# Mutating a minibinder against a phage tail protein

The target is a phage tail protein, or possibly one domain of it: MAKSLKELALAKMSGFRHKIITVPEWDGVKVVLREPSGEGWLRWQEIAKSGADEEGEVSVSEKAHRNLCADVVLFIDVLCDTNKQPVFSVDEEDQVREIYGPVHSRLLKQALDLINSADEAREKSQPPA

The starting minibinder is: SLSEAEIAERYFQLGRVLYYYGNRYENGIDEEDRQEILRWLRLIRDFEKEYGVKPEELPAELAEAIKKWRRKLQ

Structure prediction before any mutation:
Amino acid sequence: MAKSLKELALAKMSGFRHKIITVPEWDGVKVVLREPSGEGWLRWQEIAKSGADEEGEVSVSEKAHRNLCADVVLFIDVLCDTNKQPVFSVDEEDQVREIYGPVHSRLLKQALDLINSADEAREKSQPPA
Amino acid sequence: SLSEAEIAERYFQLGRVLYYYGNRYENGIDEEDRQEILRWLRLIRDFEKEYGVKPEELPAELAEAIKKWRRKLQ
Repeated sequence: MAKSLKELALAKMSGFRHKIITVPEWDGVKVVLREPSGEGWLRWQEIAKSGADEEGEVSVSEKAHRNLCADVVLFIDVLCDTNKQPVFSVDEEDQVREIYGPVHSRLLKQALDLINSADEAREKSQPPA
Repeated sequence: SLSEAEIAERYFQLGRVLYYYGNRYENGIDEEDRQEILRWLRLIRDFEKEYGVKPEELPAELAEAIKKWRRKLQ
């Protein structure tokens, strides 16, 4: 059964690099990471740079909090299940922020690495079997 | 090989990732961010050599990030 042109053009994976990975800390579940969307990057930047002109008066703790909030937005943008559907919605940003830790940070880094994957054809960039 | 449009798009995305790690490093979120800046600067340099592109071809904010971190960490 062939998908319509509209369905193909609107698919979350349309034109994006992605890869399936296994997450040992989550009982070995498989997820799909997608490279960040343009909207994901814009939201990330707006949050991370919020109030930046006032850096002399902004604590290290507040800067760290902004970056956490921004990273959560980008993480939600890149994380899909094996049916290529978003695991989290934008309405769940606060919930994800409360549990965001080393595993989530690693997954986001792996998603960012997708940006370089085509340039590493000779660097064993292979999908999981 | 990549088309001219694919080269421009990829270079733009490499700049965005460097900007991401640079911002995190300056805010002190993760000390490993410095290592990522170094890694992505290397990837950017390799891409520039392969395709003959340079930071002036990027939006100013990304071009400035590449030049800044090259000076500070290389």

All structures and binding effects here are computed rather than measured, so they may be mistaken.

## Around target N116 and W44

What happens with L43->I, in the binder's second helix? Computed binding goes up. Both side chains rest against target N116, so the contacts do not explain the gain. This mutant becomes the template, the best design so far, on which further mutations are made until another surpasses it.

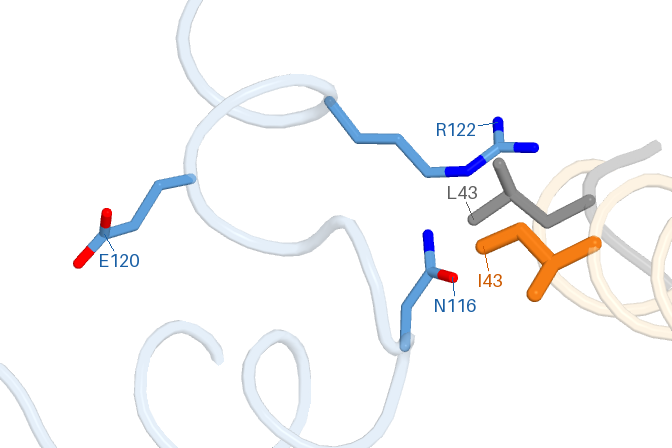
L43->I near target N116, E120 and R122, with the old side chain gray, the new one orange and target residues blue. These views use one predicted model apiece and draw its polar contacts as dashes; the text follows the consensus of the predictions, so the two can differ.

How does Y20->K + I43->L fare? It is far inferior by the score, and no reliable bound arrangement emerges. Binder Y20, on the first helix, had nestled among target W41, W44, L74 and L112 while hydrogen bonding to D71. A charged lysine probably suits that greasy pocket poorly, although the simultaneous return to leucine keeps its effect from being isolated.

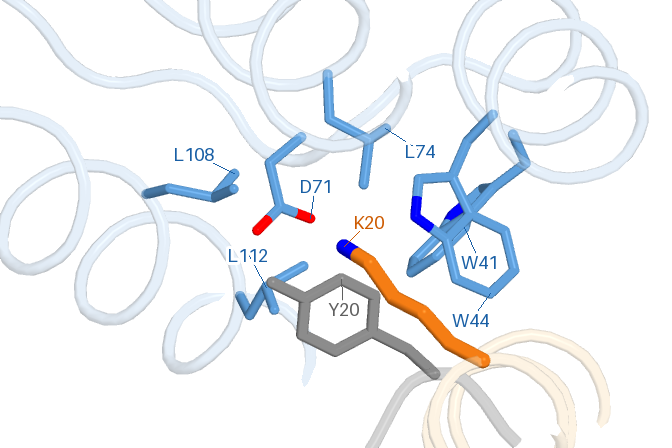
Y20->K laid onto the earlier pose, among target W41, W44, D71, L74 and L112.

Would V17->I + Y19->R improve the first helix? The pair is predicted to be very harmful. Binder I17 keeps target W41 and I115 and adds L112. Binder R19 still touches target W44, but hydrogen bonds to Q45 instead of K49. Elsewhere, binder Y21 and N27 lose target K109 and K63, respectively, so new local contacts can come with losses farther away.

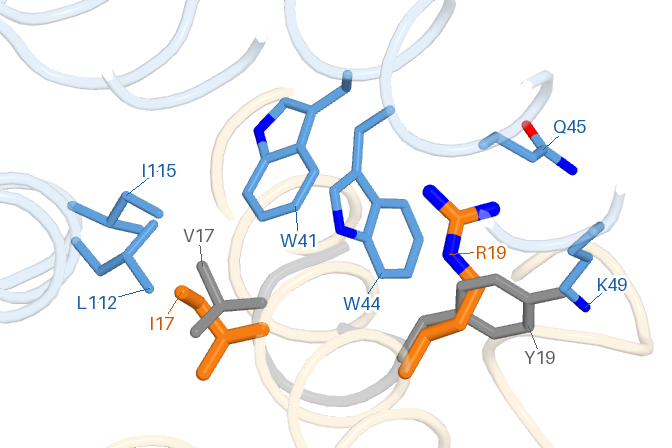
V17->I + Y19->R with target W41, W44, Q45, K49, L112 and I115.

What about R16->M + Y19->H, in the same stretch? This mutant is superior by the score and becomes the template. Binder R16 touched target W41, whereas methionine reaches both W41 and W44. Binder H19 stays against W44 but gives up the hydrogen bond to target K49. A flexible, nonpolar chain plausibly suits the tryptophans, though either mutation could be responsible.

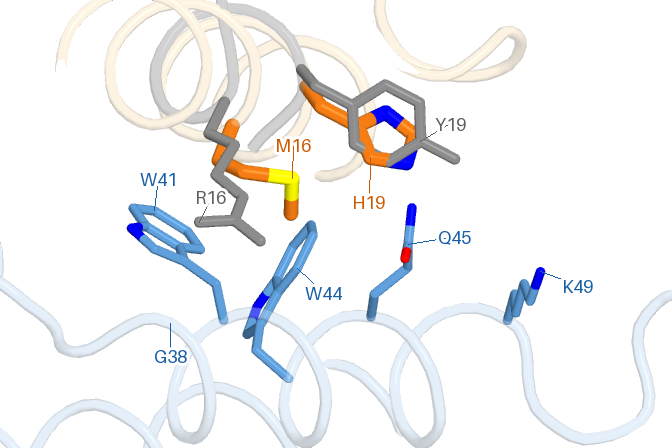
R16->M + Y19->H beside target W41, W44, Q45 and K49.

## The flanks at target K109 and R17

Can the binder spare the hydroxyls removed by Y21->F + Y51->F? Computed binding falls sharply. Binder Y21 lay against target K109 and L112, but F21 finds no lasting partner, and the binder shifts on the target. Position 51, in the second helix, has no steady contact either way, though it might matter to the binder's own fold.

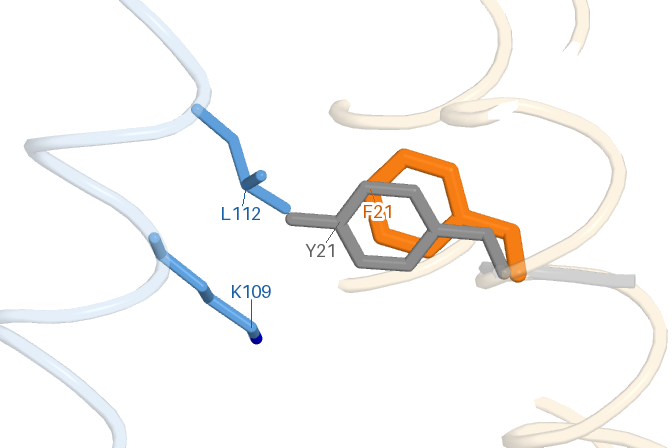
Y21->F with target K109 and L112.

What follows from R10->Y + E61->D, on the first and third helices? The result is much inferior by the score. Tyrosine replaces a close approach of like charges with a hydrogen bond to target R17. Binder D61, however, retains the hydrogen bond to target Q45 without the salt bridge to K49, perhaps because aspartate is too short. Binder I29 also leaves target N67.

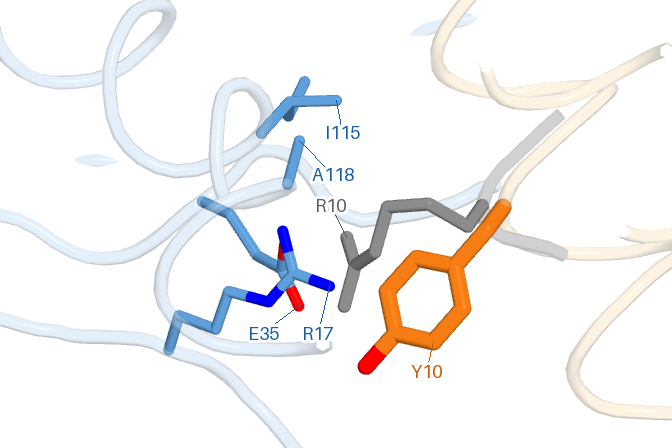
R10->Y near target R17, E35 and I115.

## Between target W44 and D71

How does H19->S + R24->W compare with the template? It is predicted to be harmful. Serine still touches target W44. Tryptophan lies against target N67 and D71 and hydrogen bonds to the latter, but cannot reproduce arginine's salt bridge. Binder V17 and Y20 also lose target I115 and L74, respectively, suggesting a looser fit at the center.

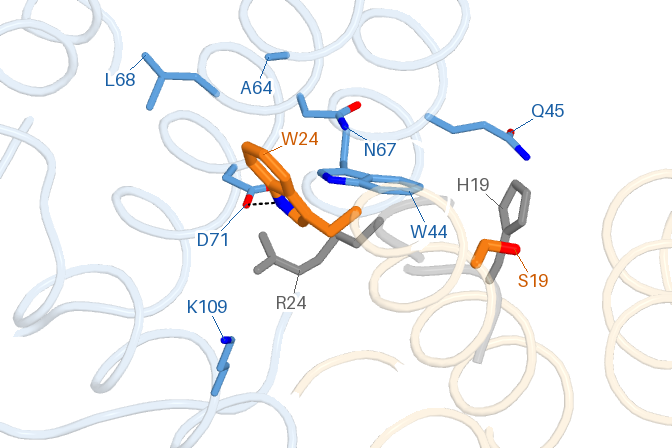
H19->S + R24->W with target W44, N67, D71 and K109.

Does the polar pair N23->H + R24->Q suit this region? Computed binding goes far down. Binder H23 keeps target W44, adds A48 and hydrogen bonds to N67. Binder Q24 offers target D71 only a neutral hydrogen bond. Losing the salt bridge may outweigh both the additions and the relief of moving a positive charge away from target K109.

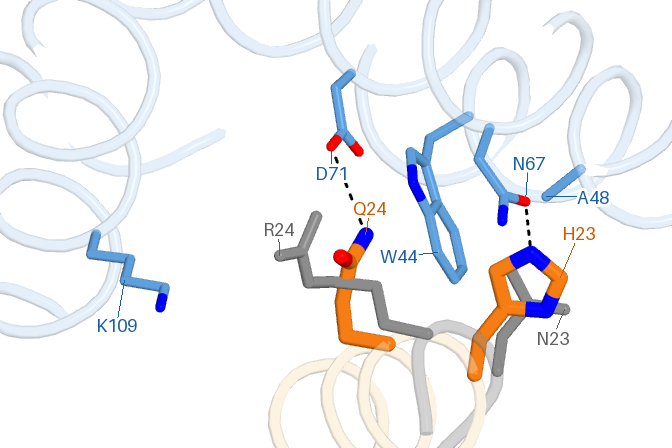
N23->H + R24->Q with target W44, A48, N67 and D71.

What does M16->Y do on its own? It is predicted to be severely harmful, leaving no trustworthy placement of the binder. Methionine had fitted against target W41 and W44. A rigid, bulky ring may be unable to follow the same surface, even though its neighbors are aromatic.

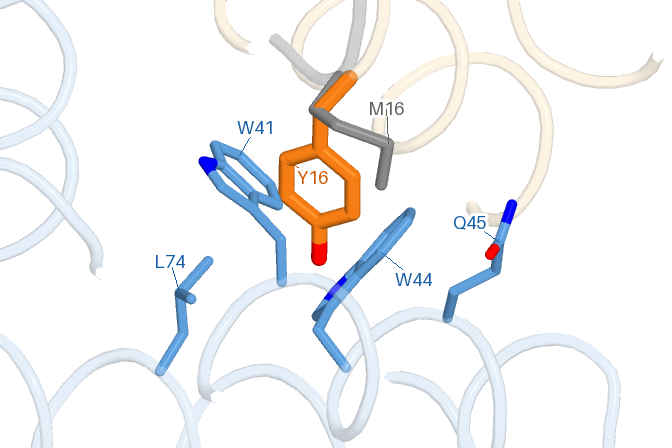
M16->Y laid onto the earlier pose, near target W41, W44, Q45 and L74.

And if the mutant carries N23->D + R24->F? By the score, it is greatly inferior. Binder D23 leaves target W44 for a salt bridge with K49, while binder E61 loses its own bridge to that lysine, so the new pairing looks like an exchange. Binder F24 merely grazes target D71, with no charge to attract it.

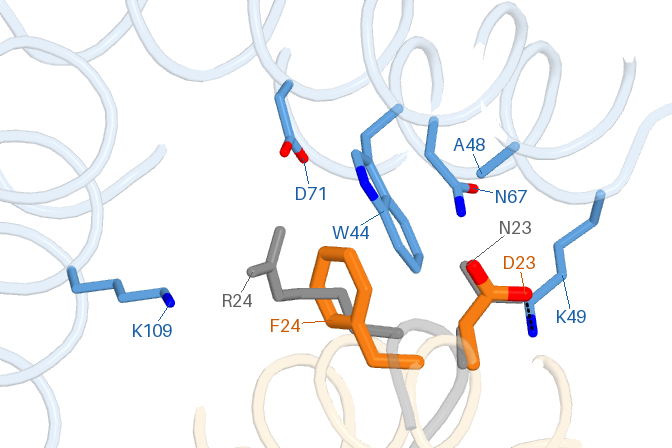
N23->D + R24->F among target W44, K49, N67 and D71.

## The binder's loop and third helix

Where does F12->S + I29->M lead? Computed binding goes down. Binder position 12 has no stable target contact before or after. In the loop, binder I29 rested on target A64 and N67, and methionine holds neither. The compact, branched side chain may sit better there, although an effect of serine on the first helix cannot be excluded.

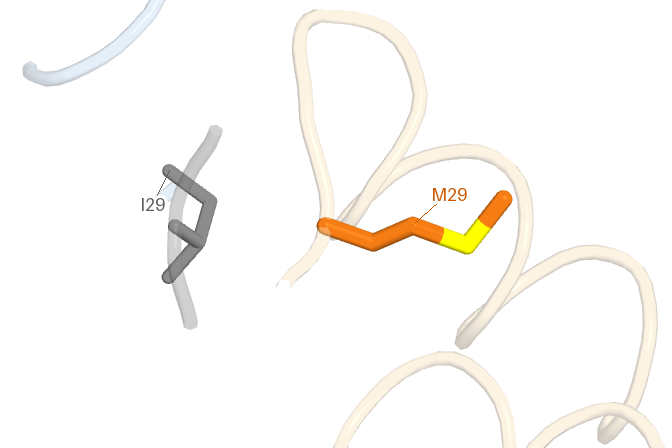
I29->M, with the old binder laid onto the new pose and no target residue close enough to draw.

Is R24->Q + E61->Y a useful combination? The prediction is that it does harm. Binder Q24 scarcely reaches target D71, and binder Y61 leans on target Q45 without glutamate's hydrogen bond or its salt bridge to K49. Both mutations remove charge pairing, a likely reason for the decline.

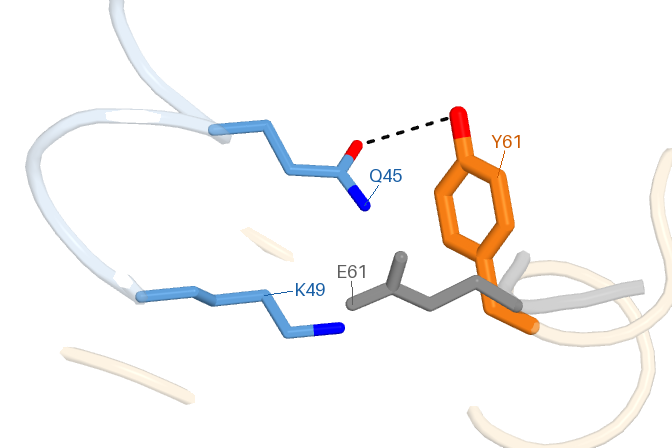
E61->Y beside target Q45 and K49.

## Along the binder's first helix

What comes of R10->A + Q13->W? The mutant is inferior by the score, and its position on the target changes. Alanine gives up contact with target R17. Binder Q13 had touched target I115 and hydrogen bonded to W41 and the backbone of P36; tryptophan simply rests against W41. Bulk may be a poor substitute for those directional bonds.

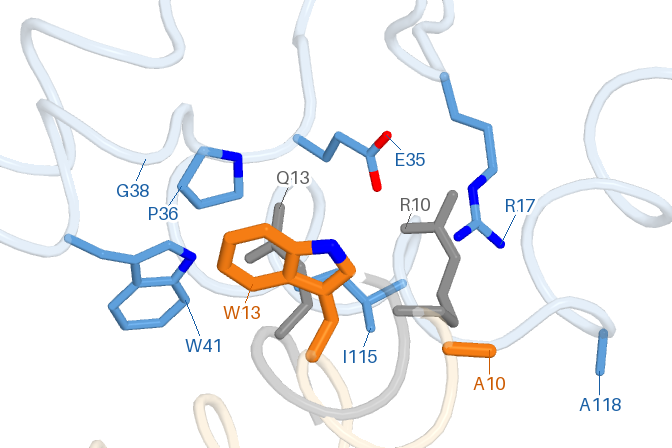
R10->A + Q13->W with target R17, P36, W41 and I115.

Does reversing the charge, in R10->E + Q13->W, change the picture? Computed binding drops far below the template's. Binder E10 does form a salt bridge with target R17, and binder W13 touches target G38 and W41. Yet binder Y20 loses target L74 and its hydrogen bond to D71, so the central pocket may be paying for these changes.

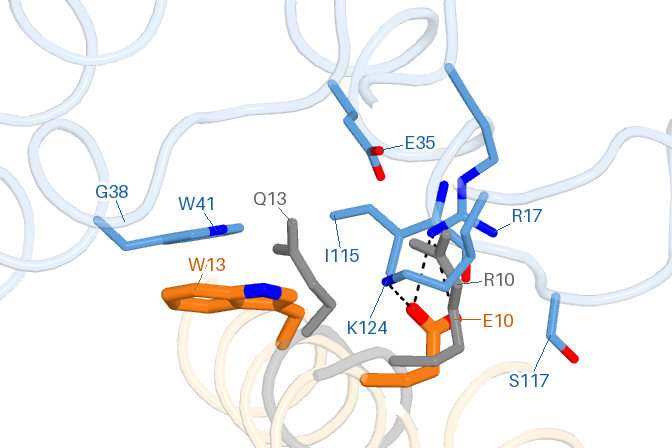
R10->E + Q13->W with target R17, G38, W41 and I115.

How about L2->R + M16->V? This pair is predicted to be strongly harmful. Binder L2, just before the helix, only brushed target D119, whereas arginine brings a like charge near target R17. The shorter V16 reaches target W41 but not W44. Binder Q13 also loses its hydrogen bonds, and binder H19 comes off W44.

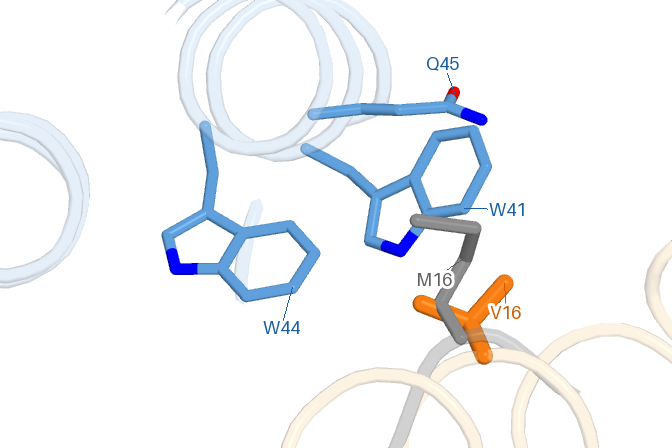
M16->V beside target W41, W44 and Q45.

What is the effect of R24->N + D30->S, in the helix and the following loop? Computed binding declines steeply. Binder N24 forfeits the salt bridge to target D71 and hardly meets N67, while binder S30 loses aspartate's faint contact with target K109. Binder Y20 again loses L74 and its bond to D71, hinting that the long arginine helps hold this region together.

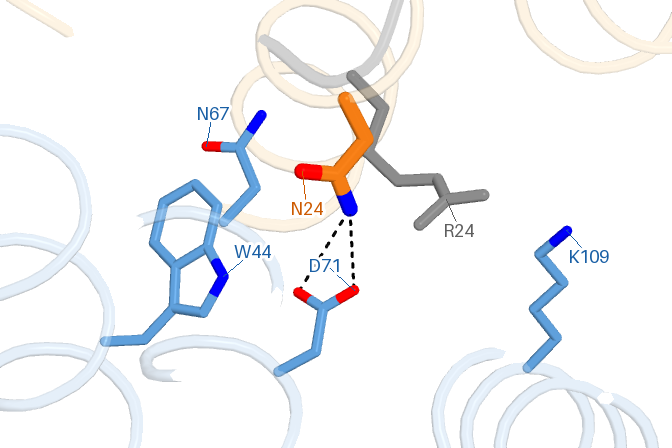
R24->N with target W44, N67, D71 and K109.

How does the template respond to L14->K + E26->A? The pair is predicted to be helpful, and both mutations are kept. Binder L14 lay against target I115; lysine hydrogen bonds to that residue's backbone, despite nearing the positive target R17. Binder position 26 has no steady partner in either form. Binder V17 gains target L112, binder W40 trades target L112 and D113 for I115, and binder E61 loses its bond to target Q45. The backbone bond may contribute, but neither mutation is tested alone.

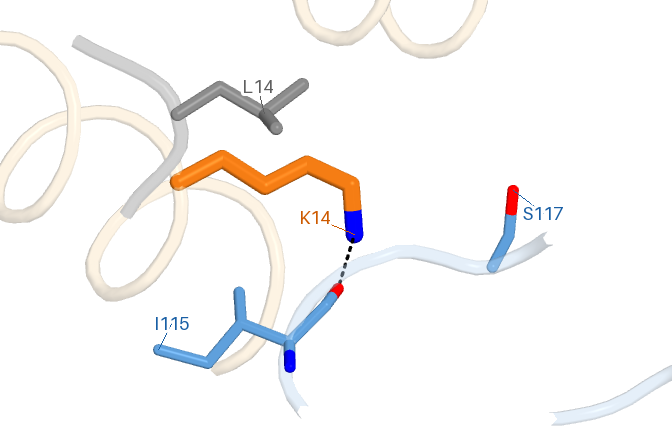
L14->K near target I115 and S117.

## The whole interface

That mutant is the best overall, far superior to the start by the score, and carries L14->K + R16->M + Y19->H + E26->A + L43->I.

Its sequence is: SLSEAEIAERYFQKGMVLHYYGNRYANGIDEEDRQEILRWLRIIRDFEKEYGVKPEELPAELAEAIKKWRRKLQ

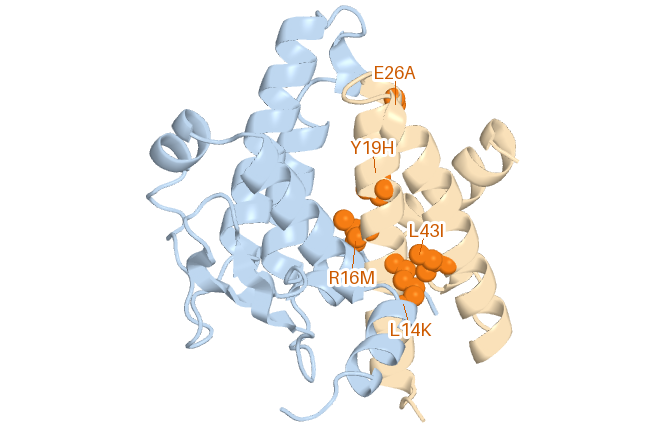
The final complex, with the target pale blue, the binder pale orange and side chains that differ from the start as orange spheres.

The predictions favor a first helix that covers the target's nonpolar patch of W41, W44, L74, L112 and I115. On the binder, this means a flexible methionine at 16, a compact valine at 17 and tyrosines at 20 and 21, with Y20 also bonding to target D71. Histidine at 19 and lysine at 14 belong to favored pairs, while isoleucine at 43 is predicted to help on its own.

Around that patch, the predictions favor polar side chains with enough reach: binder Q13 for target P36 and W41, binder R24 for target D71, and binder E61 on the side facing target K49. Every mutant replacing one of these is inferior by the score, though each carries another mutation too. The same caution applies to keeping the branched I29 in the binder's loop.

They disfavor tyrosine at binder position 16 and, with less certainty, valine there, lysine at 20 and tryptophan at 13. A new hydrogen bond or salt bridge is not enough to raise computed binding, so judge each one together with the contacts lost across the rest of the interface.